# Antibody Fv variants against a cyclophilin TM1367-like protein

The binder covers a surface of strands and adjoining loops on a cyclophilin TM1367-like domain-containing protein from Nitrososphaerota. All structures and binding outcomes here are computed predictions, not measurements.

Target sequence: MQQPPAGSVSRFKLTIEIANKGSASAELVRHLAPLTSNAILKALPLQDRIHRYADKFAYIETGLVIGAEKQKTQFRRGDLAYLTTNGSICVFLQDATVQPMNPLGIITGNIEVVESSQPGDVMVVKKA

Starting antibody Fv: VH: QVQLVQSGAEVKKPGASVKVSCKASGYSITSHIVNWMRQAPGQGLEWMGWISHKNDIKTYADKFQGRVTFTLDTSISTAYMELSRLRSDDTAVYYCAREVGYEEKHVWLLDIWGQGTLVTVSS VL: DVVMTQSPLSLPVTLGQPASISCRSSQSLLDVYGSSRLHWYLQKPGQSPQLLIYLASNRASGVPDRFSGSGSGTDFTLKISRVEAEDVGVYYCMQSFNKPYTFGQGTKLEIK

Folding the sequences together gives this model.
């Protein structure tokens, strides 16, 4: 419907930092899941120890309680999603079919810093 | 023997600050995340947050944000928790605990706790 | 915040008899692996808490097999098959699923 200015309403730039290792760039694409995106933006920065689900995605548990919104089960490498069952922001490291998640956006650069992360590393999601 | 030894009890007036120490022996304090909890008299446990030296990151529970500071002195293997602008409802036993990862179970657990430090806040 | 509710809060038990403690969370604690991020601690008189059970049903190292945990999602139970004098103390369930991590109110187990 209305098309807002870039970066002010529809897309928000994020930094996904792996503490003491480097950062990936990302965008929250608000129209994918507007309520989820707004709740995440209000809560930034979010940080936690990195969890891995095999080689499919890396995630942090945010402590947010957000309901299902425009969920999908198929994601591509570089996608961001919100997993409602445990309140997690997920970064997809390969194409995968998973349980339903709210789509959030996409990694726009340097995903390798997330791919190289290990258990015990801390991921920080913050506004760019 | 791996253990965490905390500083002794303290009595403070409202508005003051307290700094509780937590010294690791049998391991290096820098090798694990340290969590802080408290327990008011006759009440349950309350999580305050954690500090990771490895990652240079601190996380505070929202309730304590702005009043609590976690630090480490790696030269003496000691973690610190400082709570400012004390109120009477901050009277509690404060605990530090070491966090250990169980990688095959994908979980982090608090395996070793300090003995606790009673902080009493009274006029 | 995730609210953890224990019952009973006071549990007098005869030596050698079983005991059962309930813990309920205000939301599911299931992680992506299907494990529940629910842990049980015992605080013996004059001591700091010690881990008993992790991920709902796994005994921590050195914990006697008379302790068992069960449940998933939101409803959890700690059982002691035969209470011994050394089991006296306050039992806490704790969730590490969402921050802030939260504990139940505690269940004080006493020998009658």

Numbering runs sequentially along each chain and follows no antibody scheme. Each round mutates the running best, initially the starting Fv.

1. With heavy-chain G101Y installed, the Fv is predicted to be a far superior binder. Glycine at this CDR-H3 position has no steady contact, whereas tyrosine rests against target Pro119. Aromatic rings pair well with proline, which probably explains the gain despite some contacts lost elsewhere. The mutation is carried forward.

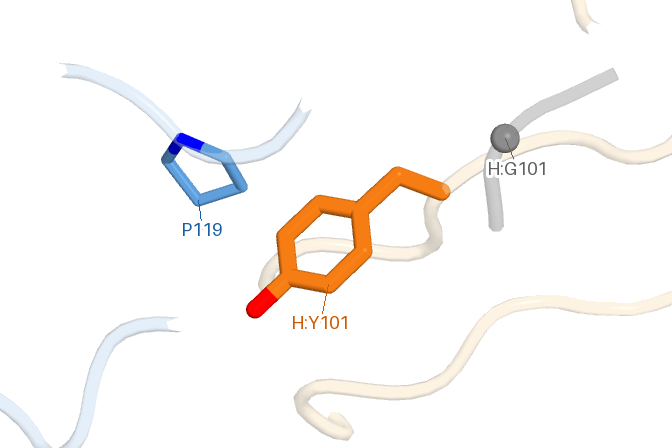
Heavy-chain G101Y beside target Pro119, with the old side chain gray, the new one orange and the target blue. Each close-up shows one of several predicted models, with close polar atoms joined by dashes; some don't hold up in repeat predictions, and the text doesn't count them.

2. Introduced together, heavy-chain S52G and light-chain Y33R produce a large loss in predicted binding. The CDR-H2 serine has no steady contact, but the CDR-L1 tyrosine hydrogen-bonds to the backbone of target Arg52 and Ala54 and lies against target Tyr53. The variant cannot be placed reliably on the target, so blaming the missing tyrosine is tentative.

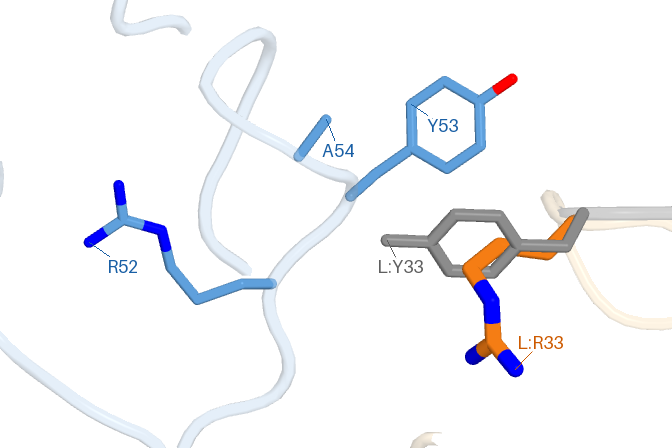
Light-chain Y33R with target Arg52, Tyr53 and Ala54.

3. If heavy-chain I57L and W108M are applied, predicted binding goes down. In CDR-H2, leucine keeps isoleucine's contacts with target Gln47 and Val122. In CDR-H3, methionine retains target Arg49 but loses tryptophan's reach to Pro119 and Gly120. Either mutation could be responsible.

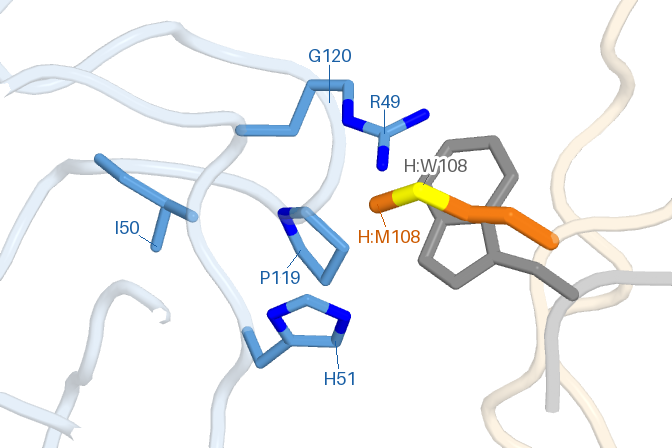
Heavy-chain W108M with target Arg49, Pro119 and Gly120.

4. Heavy-chain I33L and I57R give a predicted inferior binder. Leucine in CDR-H1 meets target Arg49 as isoleucine does. The arginine leaves target Gln47, lies along Val122 and Val124, and forms a salt bridge with target Glu17. It also approaches target Lys126, where repulsion may offset that bridge, though neither mutation is tested alone.

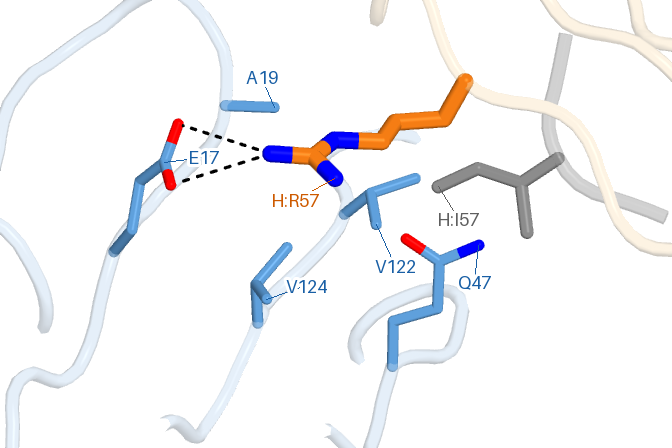
Heavy-chain I57R with target Glu17, Gln47, Val122 and Val124.

5. Introduced into the running best, light-chain Y33W produces a large loss in modelled binding. Tryptophan still touches target Tyr53 and bonds to the Arg52 backbone, but leans on Ala54 without a hydrogen bond. The bulkier indole apparently cannot reproduce the geometry of tyrosine's hydroxyl.

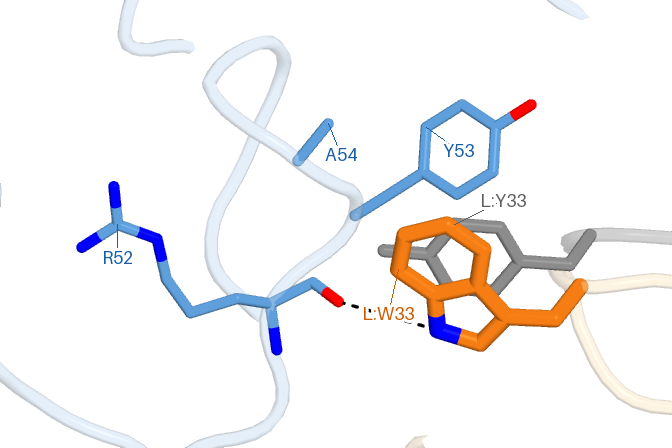
Light-chain Y33W with target Arg52, Tyr53 and Ala54.

6. If light-chain Y101Q is applied, binding is expected to go down. This CDR-L3 tyrosine hydrogen-bonds to target Arg49, while glutamine finds no lasting partner. A flexible amide may be harder to hold in place than a polar group on a rigid ring.

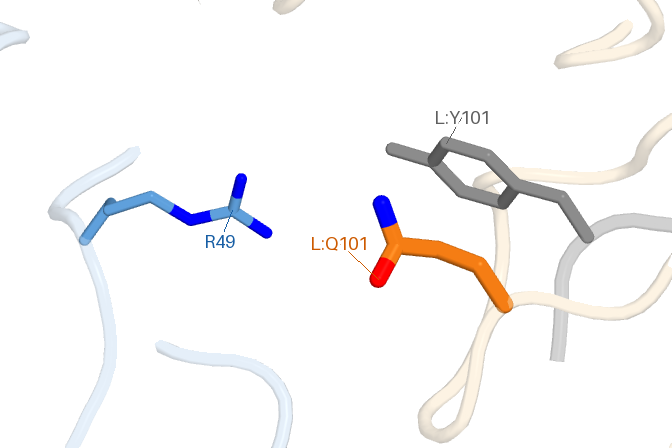
Light-chain Y101Q with target Arg49.

7. With heavy-chain Y101E and light-chain Y101V installed, the Fv is modelled as a far inferior binder. Glutamate still touches target Pro119, but puts a charge where an aromatic face meets a nonpolar ring. Valine cannot make the light-chain tyrosine's hydrogen bond to target Arg49. Both changes plausibly contribute.

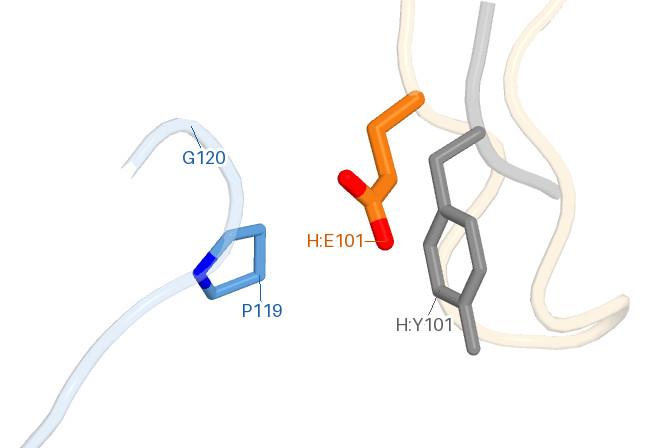
Heavy-chain Y101E with target Pro119 and Gly120.

8. Heavy-chain I33F and light-chain N98R together produce a gain in predicted binding. Phenylalanine keeps the contact with target Arg49 and extends to Gly120. In CDR-L3, asparagine only grazes target Asn86, whereas the longer arginine lies against it and hydrogen-bonds to the backbone of target Leu64. The credit cannot be divided, and both are carried forward.

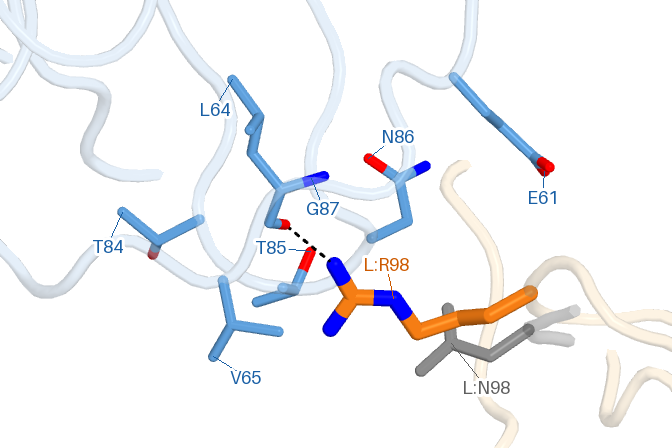
Light-chain N98R with target Leu64, Asn86 and neighbouring residues.

9. If heavy-chain F33L and W108F are applied, computed binding stays about flat. Leucine holds target Arg49 but gives up Gly120. Phenylalanine covers target Arg49, Pro119 and Gly120 as tryptophan does, and adds His51, so the smaller side chains seem adequate together. The running best is unchanged.

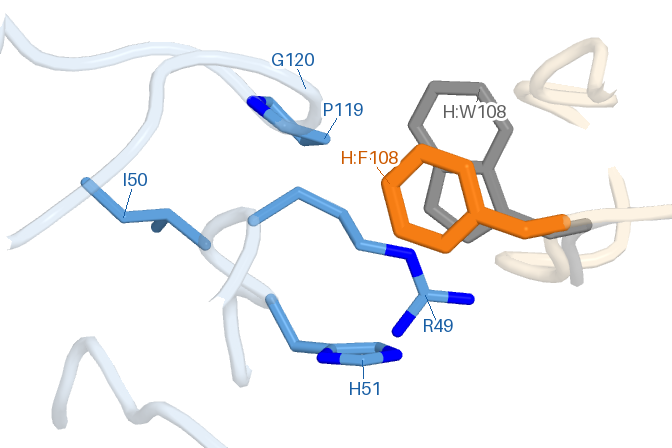
Heavy-chain W108F with target Arg49, His51, Pro119 and Gly120.

10. With light-chain K99D installed, the Fv is predicted to bind far more weakly. The CDR-L3 lysine forms salt bridges with target Asp48 and Glu61, while aspartate merely brushes target Arg49 and Gly63. Reversing the charge removes the bridges and probably adds repulsion from this acidic patch.

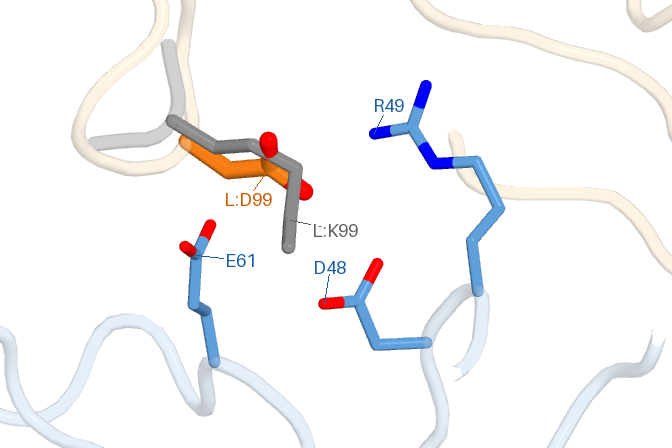
Light-chain K99D with target Asp48, Arg49 and Glu61.

11. Introduced into the running best, heavy-chain K54Q produces little net change in predicted binding. The CDR-H2 lysine pairs with target Asp121 but also sits near target Lys21. Neutral glutamine only skims the surface, so lost attraction and relieved repulsion may cancel. Lysine stays.

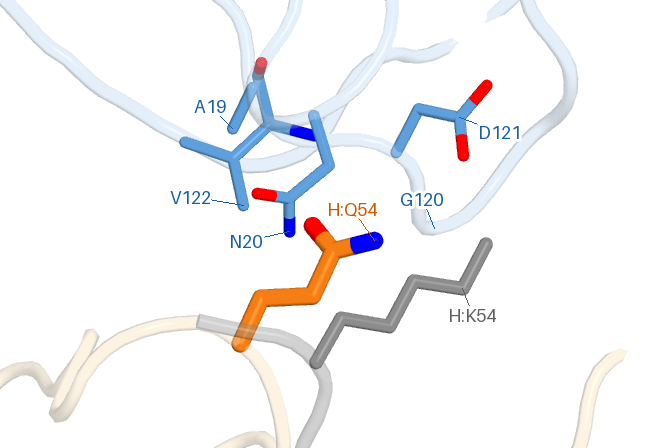
Heavy-chain K54Q with target Ala19, Asn20, Gly120, Asp121 and Val122.

12. If heavy-chain W50R and W108L are applied, modelled binding goes down sharply. In CDR-H2, arginine replaces tryptophan's light touch on target Asp48 and Arg49 with a salt bridge to Asp48. Leucine keeps target Arg49 but loses Pro119 and Gly120. The Fv also shifts, parting heavy-chain Phe33, Lys54 and Ile57 from target Gly120, Asp121 and Val122 respectively, which may outweigh the new bridge.

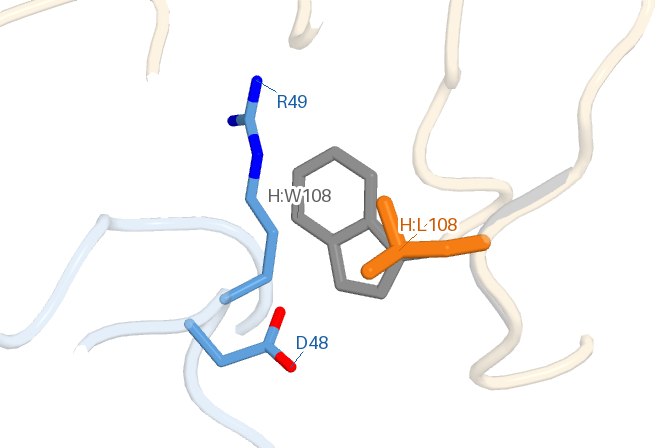
Heavy-chain W108L with target Asp48 and Arg49, the earlier binder superimposed on the variant's pose.

13. With light-chain Y101H installed, the Fv is predicted to be a roughly equivalent binder. Histidine loses the hydrogen bond to target Arg49 and stays only faintly in touch. Given glutamine's result in round 6, a ring may matter more here than the bond. Tyrosine is retained.

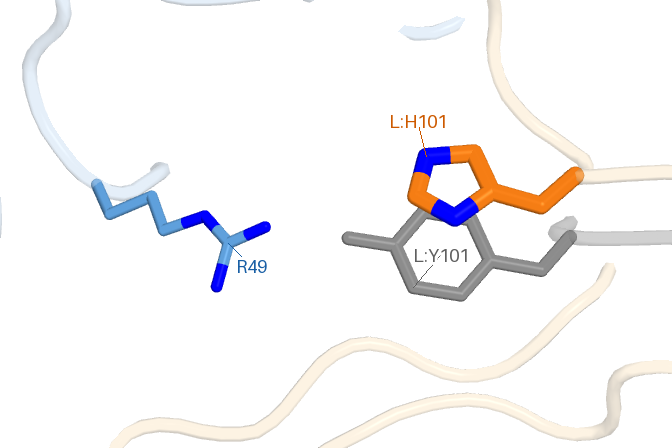
Light-chain Y101H with target Arg49.

14. Light-chain Y33F produces a loss in computed binding. Phenylalanine preserves the ring contact with target Tyr53 but cannot hydrogen-bond to the backbone of Arg52 or Ala54. Since only the hydroxyl is removed, those bonds are the likely source of tyrosine's advantage.

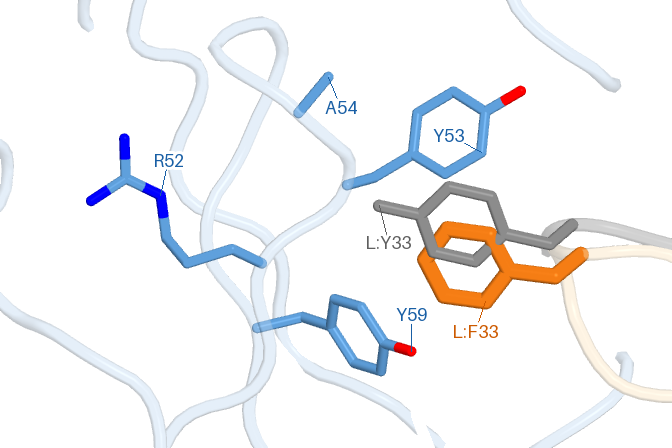
Light-chain Y33F with target Arg52, Tyr53, Ala54 and Tyr59.

15. If heavy-chain K58T and W108N are applied, predicted binding stays about level. CDR-H2 position 58 goes from a glancing contact with target Gln47 to a hydrogen bond through its own backbone. Asparagine gives up tryptophan's packing and only grazes target Arg49 and His51. Either that packing is dispensable in this background or new bonds compensate. Neither mutation is kept.

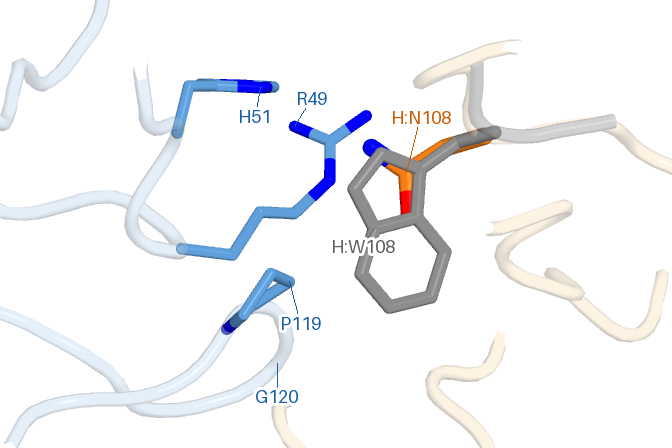
Heavy-chain W108N with target Arg49, His51, Pro119 and Gly120.

16. With heavy-chain F33Y and I57F installed, the Fv is predicted to be a superior binder. Tyrosine stays against target Arg49 and adds a hydrogen bond to the Gly120 backbone. Phenylalanine keeps isoleucine's contacts with target Gln47 and Val122 while spreading onto Asp48 and Arg49. Either could account for the gain, and both are kept.

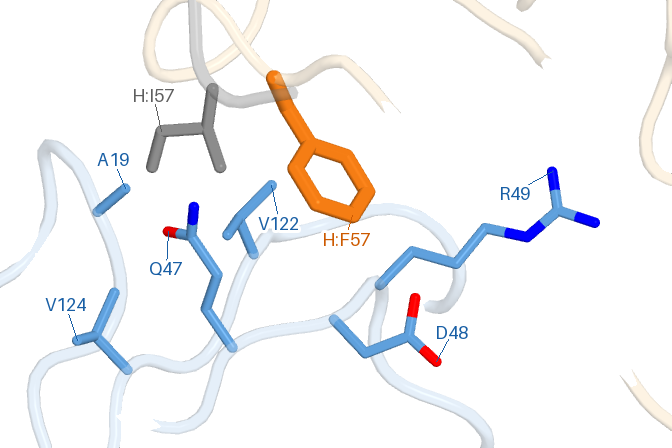
Heavy-chain I57F with target Gln47, Asp48, Arg49 and Val122.

The overall best is the round 16 design, predicted to bind far better than the start. It differs from the start by heavy-chain I33Y, I57F and G101Y and light-chain N98R.

Final sequence: VH: QVQLVQSGAEVKKPGASVKVSCKASGYSITSHYVNWMRQAPGQGLEWMGWISHKNDFKTYADKFQGRVTFTLDTSISTAYMELSRLRSDDTAVYYCAREVYYEEKHVWLLDIWGQGTLVTVSS VL: DVVMTQSPLSLPVTLGQPASISCRSSQSLLDVYGSSRLHWYLQKPGQSPQLLIYLASNRASGVPDRFSGSGSGTDFTLKISRVEAEDVGVYYCMQSFRKPYTFGQGTKLEIK

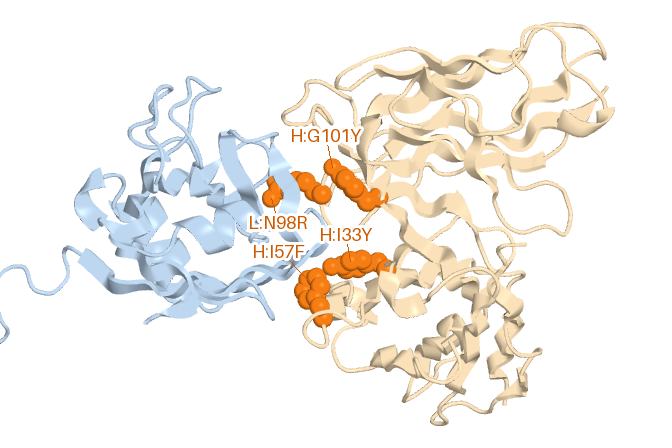
The final complex, with the target pale blue, the binder pale orange and side chains that differ from the start as orange spheres.

The predictions favor a binder that surrounds target Arg49 with aromatic side chains, alongside a salt bridge from heavy-chain Glu99. Single mutations give the clearest preferences: heavy-chain Tyr101 against target Pro119, light-chain Tyr33 bonding to the backbone of target Arg52 and Ala54, and positively charged light-chain Lys99 facing target Asp48 and Glu61. Light-chain position 101 does best with a polar ring, tyrosine or histidine.

Heavy-chain Tyr33 and Phe57 and light-chain Arg98 are also favored, though only on the evidence of paired mutations. Heavy-chain position 54 accepts glutamine, and heavy-chain position 108 tolerates phenylalanine or asparagine in the pairings tried.

The predictions argue against an acid at light-chain 99, glutamine at light-chain 101, glycine at heavy-chain 101, and even aromatic substitutes for light-chain Tyr33. Variants with arginine at heavy-chain 50 or 57 also lose predicted binding, so a new salt bridge is no assurance of a better interface.